Scientist: The target is large ribosomal subunit protein uL22 from Thermosynechococcus vestitus: MVSTSSPTARACAKYVRMSPHKVRRVLDQLRGRTYRDALIMLRFMPYRACEPITKVLRSAAANATHNLGLDPATLVISQAYADQGPCLKRFRPRAQGRAYQIRKPTCHITIAVAPQNTADES

The starting binder is an antibody Fv, numbered sequentially along each chain: VH: EVQLVQSGAEVKKPGSSVKVSCKASGGIFSLIGISWVRQAPGQGLEWMGGIDPLFETINYAQKFQGRVTITADESTSTAYMELSSLRSEDTAVYYCARQTDDYSYGIESWGQGTLVTVSS VL: NFMLTQPHSVSESPGKTVTISCTRSSGSIARHYVYWYQQRPGSAPTTVIYRNTNRPSGVPDRFSGSIDSSSNSASLTISGLKTEDEADYYCQSGDFRLRLAVFGGGTKLTVL

Where do they meet?

Colleague: On a largely helical surface. VH I28 and L31 in CDR-H1, with L54 and F55 in CDR-H2, cover a hydrophobic patch that includes target Y35, L39, I40 and F44. VH D101, E74 and E56 form salt bridges with target R36, R43 and R58, respectively, and VL F96 rests against target D71 and T74. All structures and binding effects here are computed, and would need experiments to confirm them.

Scientist: Call the best design so far the template. Does VH D101->Y compromise binding relative to the starting template?

Colleague: Yes, probably, according to the prediction. This CDR-H3 aspartate pairs with target R36, whereas the tyrosine mutant cannot be placed reliably on the target. Losing the negative charge beside an arginine is a plausible cause. The template stays.

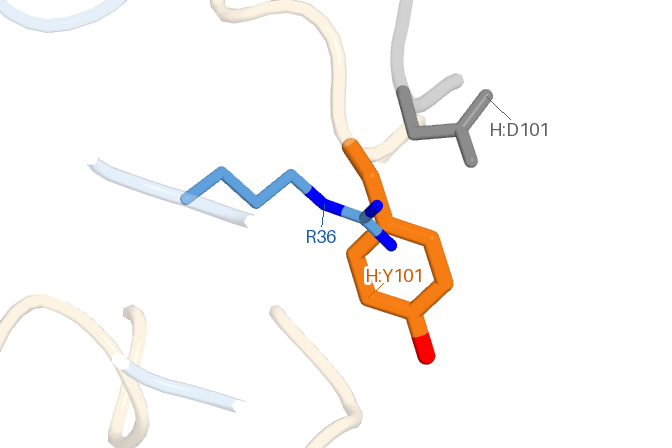
VH D101->Y beside target R36, with the old side chain gray, the new one orange and target residues blue. In every panel, a dashed line is a polar contact in that particular model; a bond that most other predictions lack is treated as absent in the text.

Scientist: Does VL R99->S make the binder stick better?

Colleague: Yes, it improves predicted binding. The CDR-L3 arginine only grazes target G69, and serine makes no lasting contact, so the contacts don't explain the gain. This mutant becomes the template.

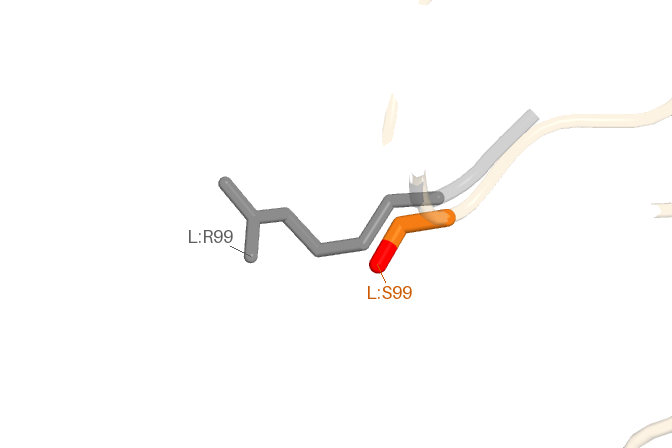
VL R99->S, with the old binder laid onto the new pose and no target residue close enough to draw.

Scientist: Explain briefly how VH S30->A + VH D101->N + VL H32->Y + VL Y33->H changes binding.

Colleague: It boosts predicted binding. VH A30 gives up serine's hydrogen bond to target R43, and VH N101 replaces the salt bridge to target R36 with hydrogen bonds, while VH F55 loses its contact with that arginine. Neither new CDR-L1 residue steadily touches the target. No single substitution can take the credit, and all four enter the template.

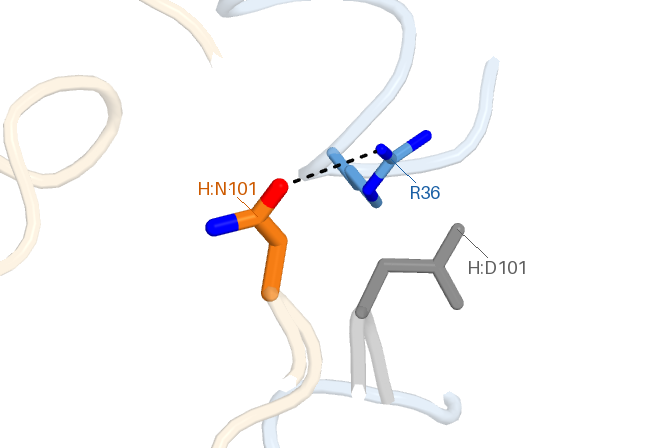
VH D101->N beside target R36.

Scientist: How would you describe the impact of VL F96->R?

Colleague: Negligible, the prediction suggests. The CDR-L3 phenylalanine lies against target L70, D71 and P72. Arginine instead forms a salt bridge with target D71 and touches A73. The pose shifts, adding a bridge from VH D52 to target R36 but breaking the one from VH E74 to target R43. Gains and losses may cancel, and the template keeps phenylalanine.

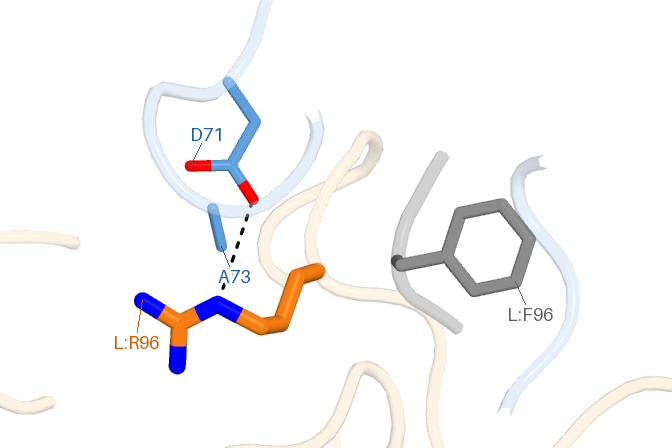
VL F96->R near target D71 and A73, with the old binder laid onto the new pose.

Scientist: Does VH L54->Y compromise binding?

Colleague: Yes, predicted binding is far worse. Leucine nestles against target L39 and I40 and makes a backbone hydrogen bond to target R58. With tyrosine, no dependable binding arrangement emerges. A large ring with a polar tip may simply not fit this hydrophobic spot. Leucine stays.

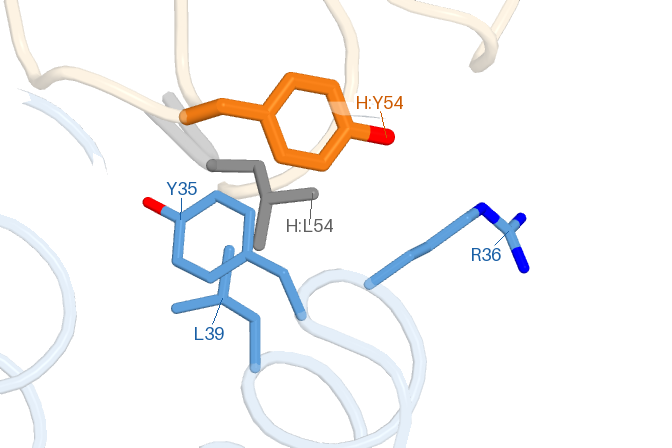
VH L54->Y near target Y35, R36 and L39, with the old binder laid onto the new pose.

Scientist: Does VH I28->Y + VH L54->I + VH Y103->W + VL R31->K tighten binding?

Colleague: No, it makes computed binding worse. VH I54 preserves leucine's contacts, and VH W103 spreads from target P72 onto Y35 and A73. But VH Y28 loses target F44, VL K31 loses arginine's hydrogen bond to the target G69 backbone, and VH L31 and E74 let go of target F44 and R43. The blame can't be assigned to one substitution, and none is kept.

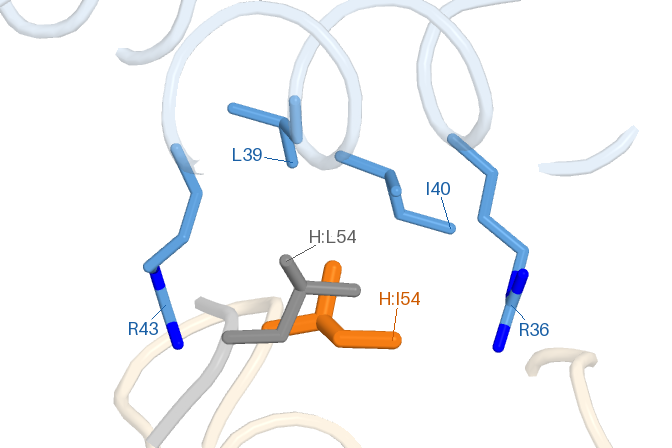
VH L54->I among target R36, L39, I40 and R43.

Scientist: How does VH N101->D + VH Y103->S + VL T53->S + VL G94->S change binding?

Colleague: It leaves predicted binding about as is. VH D101 regains the salt bridge to target R36, and VH S103 trades tyrosine's contact with target P72 for a hydrogen bond to D71 and contact with A73. Neither VL serine engages the target. The pose shifts, and VL R31 loses its bond to target G69, so effects may offset one another. The template is unchanged.

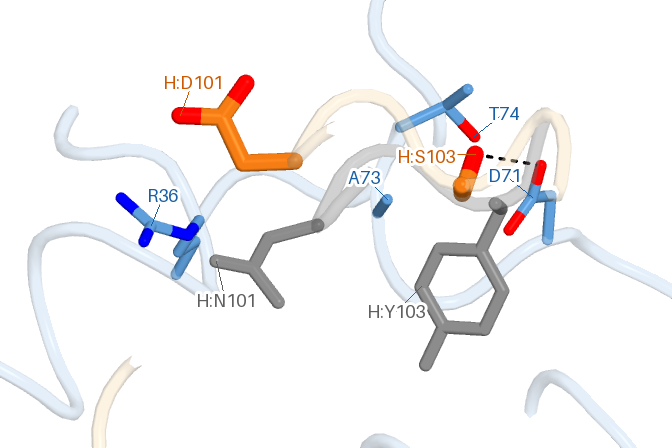
VH Y103->S + VH N101->D near target R36, D71, A73 and T74, with the old binder laid onto the new pose.

Scientist: What is the impact of VH Y103->H?

Colleague: Most likely negligible, as modelled. Histidine sits against target P72 just as tyrosine does, which suggests that either flat ring can cover the proline from this CDR-H3 position. The template retains tyrosine.

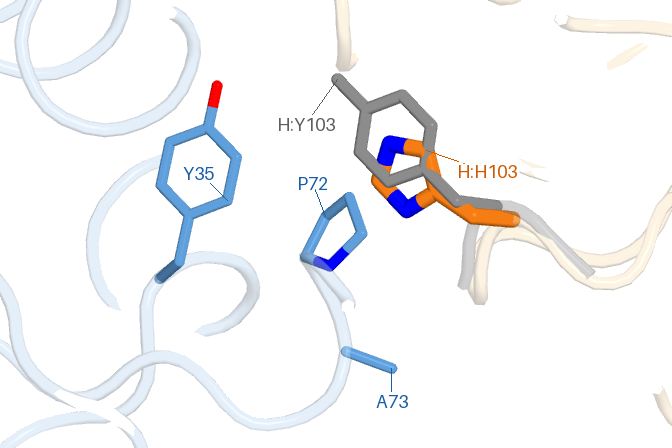
VH Y103->H near target Y35, P72 and A73.

Scientist: Does VH N101->D alone compromise binding?

Colleague: No, it's a slight predicted improvement. Asparagine hydrogen-bonds to target R36, while aspartate forms a salt bridge with it. The two are almost the same size, so charge is the likely advantage. VH L54 also gains contact with target R36, and VH L31 with target I40. Aspartate returns to the template, and the earlier group that introduced asparagine presumably gained through its other substitutions.

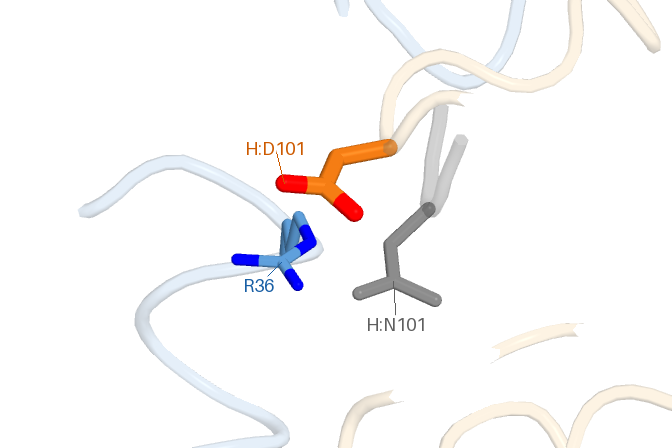
VH N101->D beside target R36.

Scientist: Does VL R31->Y make the binder hold on better?

Colleague: No, predicted binding stays roughly where it was. The CDR-L1 arginine hydrogen-bonds to the backbone of target G69, and tyrosine reaches the backbone of both G69 and D71. This target loop seems to accept a hydrogen-bonding partner with or without a positive charge. Arginine remains in the template.

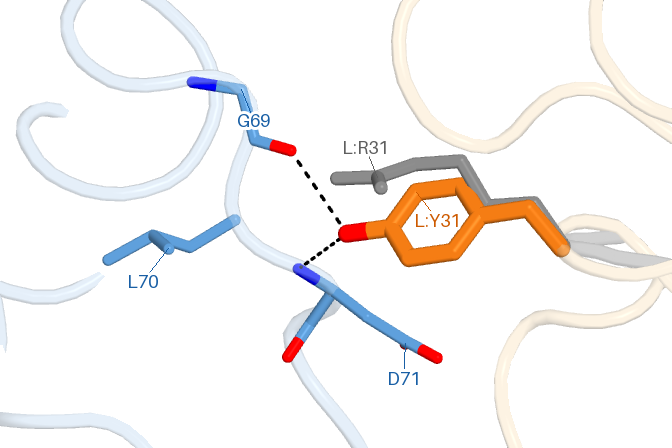
VL R31->Y beside target G69, L70 and D71.

Scientist: Explain what VH Q99->E + VH E108->G + VL P56->A + VL L100->I does to binding.

Colleague: It erodes predicted binding. None of these positions has a stable target contact before or after, so direct contacts offer no explanation. Altered loop shape or flexibility is possible, particularly with glycine in CDR-H3, but that is conjecture. None is carried forward.

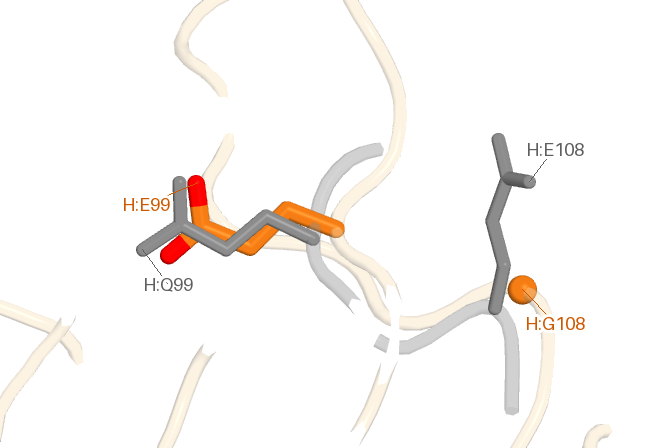
VH Q99->E + VH E108->G, with no target residue close enough to draw.

Scientist: How would you describe the effect of VH L31->V?

Colleague: Negative, by the prediction. Leucine touches target I40. Valine touches both I40 and F44 and adds a backbone hydrogen bond to target R36, so the contacts alone don't account for the loss. Perhaps the shorter, beta-branched side chain fills the space less well. The template keeps leucine.

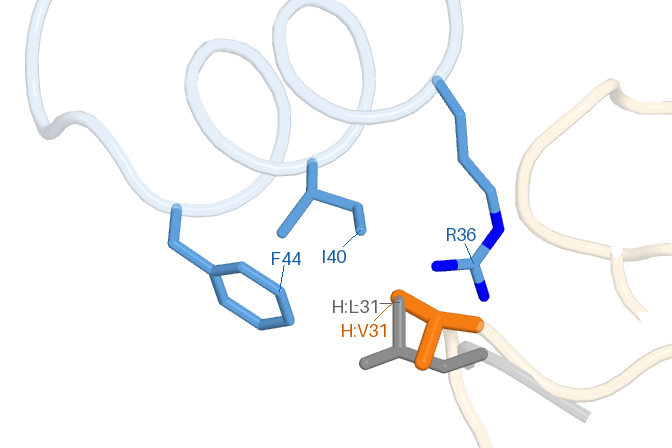
VH L31->V near target R36, I40 and F44.

Scientist: Does VL F96->K compromise binding?

Colleague: Yes, it is predicted to. The ring's packing against target L70, D71 and P72 disappears, and lysine finds no steady partner. As the pose shifts, VH Y103 leaves target P72 and VL R31 loses its bond to target G69. Arginine here made a salt bridge that may have compensated, but positive charge alone apparently can't replace the ring. Phenylalanine stays.

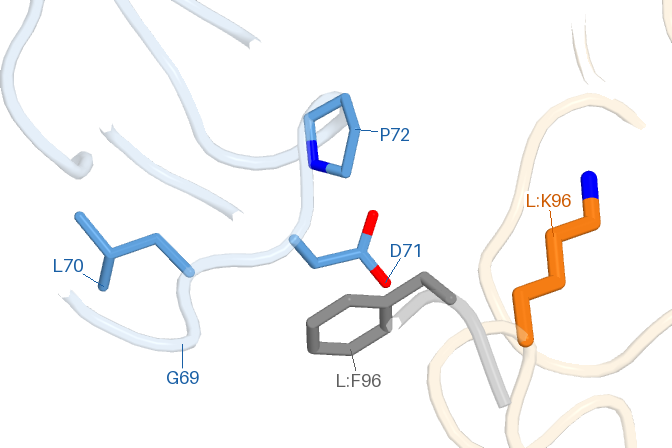
VL F96->K near target G69, L70, D71 and P72.

Scientist: Does VH D52->N + VH Q99->E + VH Y103->H + VH S104->Q strengthen binding?

Colleague: No, computed binding stays about level. VH Q104 adds a hydrogen bond to target D71 that serine lacks, while VH H103 keeps target P72 but loses Y35. VH positions 52 and 99 have no lasting target contact in either form. The new bond brings no net gain in this combination, and the template stands.

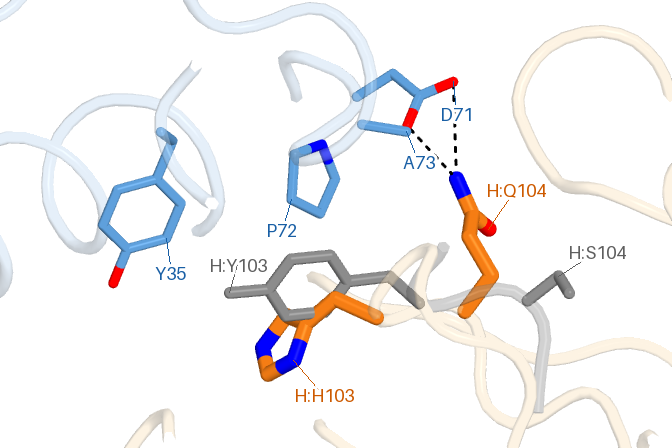
VH Y103->H + VH S104->Q near target Y35, D71, P72 and A73.

Scientist: How does VL L98->I change binding?

Colleague: It leaves modelled binding essentially as is. Neither residue at this CDR-L3 position holds onto the target, and their similar size and hydrophobicity may make the swap easy to absorb. Leucine is retained.

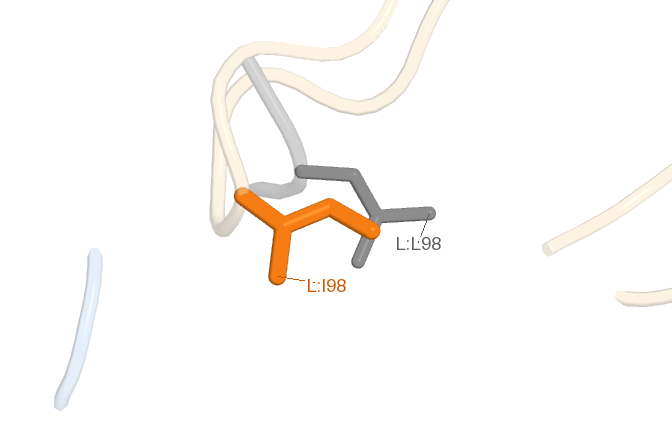
VL L98->I, with no target residue close enough to draw.

Scientist: What impact does VH I28->W have?

Colleague: A negative one is expected. In this template isoleucine just brushes target F44, and tryptophan packs more fully against it. Elsewhere, however, VL R31 loses its hydrogen bond to target G69. The bulky ring might disturb how the binder sits, though the contacts don't settle the cause. Isoleucine stays.

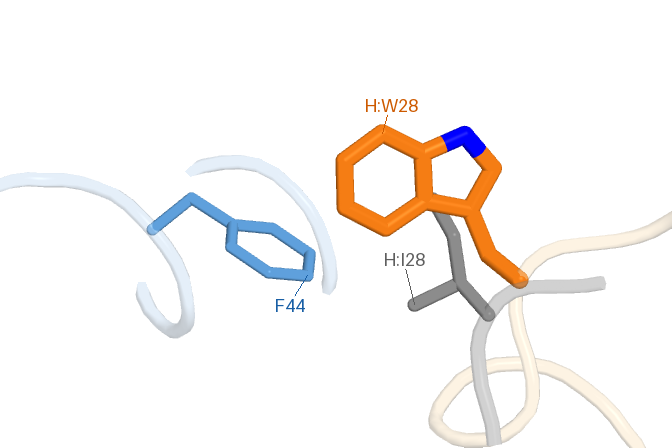
VH I28->W beside target F44.

Scientist: Does VH D101->W compromise binding?

Colleague: Yes, it weakens predicted binding. Tryptophan still lies against target R36, but the salt bridge is gone, as is the contact between VH L54 and that arginine. Together with the tyrosine and asparagine mutants, this suggests that a small acidic side chain suits the position best. The template keeps aspartate.

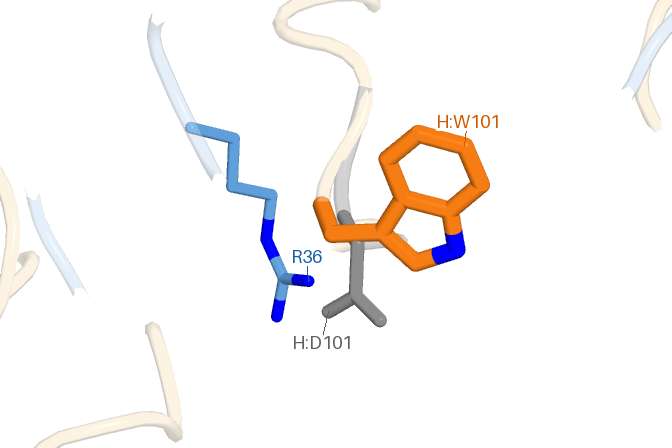
VH D101->W beside target R36.

Scientist: Does VH F55->L make the binder stick better?

Colleague: Yes, it improves predicted binding. Phenylalanine contacts target Y35, R36 and L39. Leucine packs only against Y35, but keeps the backbone hydrogen bond to target R58, and VH L31 gains a backbone hydrogen bond to target R36. A smaller hydrophobic side chain may let the neighbouring loops settle more comfortably. This mutant becomes the template.

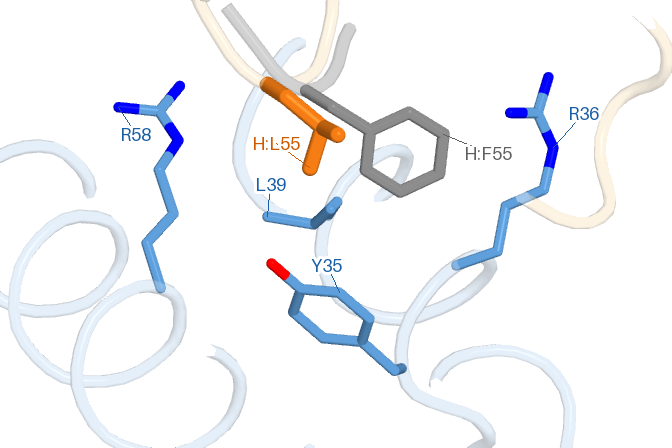
VH F55->L among target Y35, R36, L39 and R58.

Scientist: Explain how VH L31->N + VH L55->F + VH S104->L + VL P56->A changes binding.

Colleague: It erodes predicted binding severely. In the template, VH L31 covers target I40 and F44 and VH L55 meets target Y35, while the other two positions make no steady contact. The mutant has no trustworthy placement on the target. Polar asparagine may suit the hydrophobic patch poorly, and phenylalanine undoes a favorable substitution, but their effects can't be separated here. None is kept.

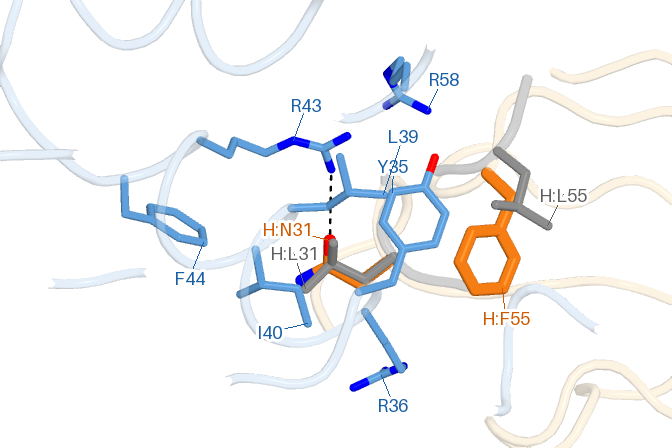
VH L55->F + VH L31->N near target Y35, R36, L39, I40, R43, F44 and R58, with the old binder laid onto the new pose.

Scientist: Which design is best overall?

Colleague: The one carrying VH S30->A + VH F55->L + VL H32->Y + VL Y33->H + VL R99->S. It is predicted to bind far better than the start, with moderate confidence in the modelled interface. Its sequence is: VH: EVQLVQSGAEVKKPGSSVKVSCKASGGIFALIGISWVRQAPGQGLEWMGGIDPLLETINYAQKFQGRVTITADESTSTAYMELSSLRSEDTAVYYCARQTDDYSYGIESWGQGTLVTVSS VL: NFMLTQPHSVSESPGKTVTISCTRSSGSIARYHVYWYQQRPGSAPTTVIYRNTNRPSGVPDRFSGSIDSSSNSASLTISGLKTEDEADYYCQSGDFRLSLAVFGGGTKLTVL

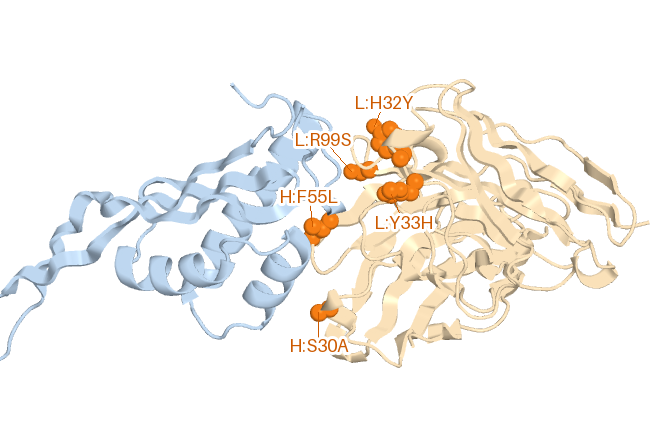
The whole final complex, with the target pale blue, the binder pale orange and side chains that differ from the start as orange spheres.

Scientist: What does this target want from a binder?

Colleague: The predictions favor medium-sized aliphatic side chains over the patch formed by target Y35, L39, I40 and F44: isoleucine at VH 28 and leucines at VH 31, 54 and 55. Around that patch, acids meet the target's arginines. Aspartate is preferred at VH 101, facing target R36. VH E56 and E74 pair with target R58 and R43, although no mutant tests either.

Across target T65 to A73, the favored design combines rings and hydrogen bonds. VL F96 and VH Y103 supply packing, while VL R31, H33 and R97 bond to target G69, D71 and H66, respectively. This side allows some variety, since histidine at VH 103, tyrosine at VL 31 and arginine at VL 96 each leave predicted binding about level. Serine is favored over arginine at VL 99 despite making no steady contact.

The predictions argue against tryptophan at VH 28, tyrosine at VH 54, phenylalanine at VH 55, large aromatics at VH 101, valine at VH 31 and lysine at VL 96. On the hydrophobic patch, fit appears to matter more than side-chain size or extra contacts.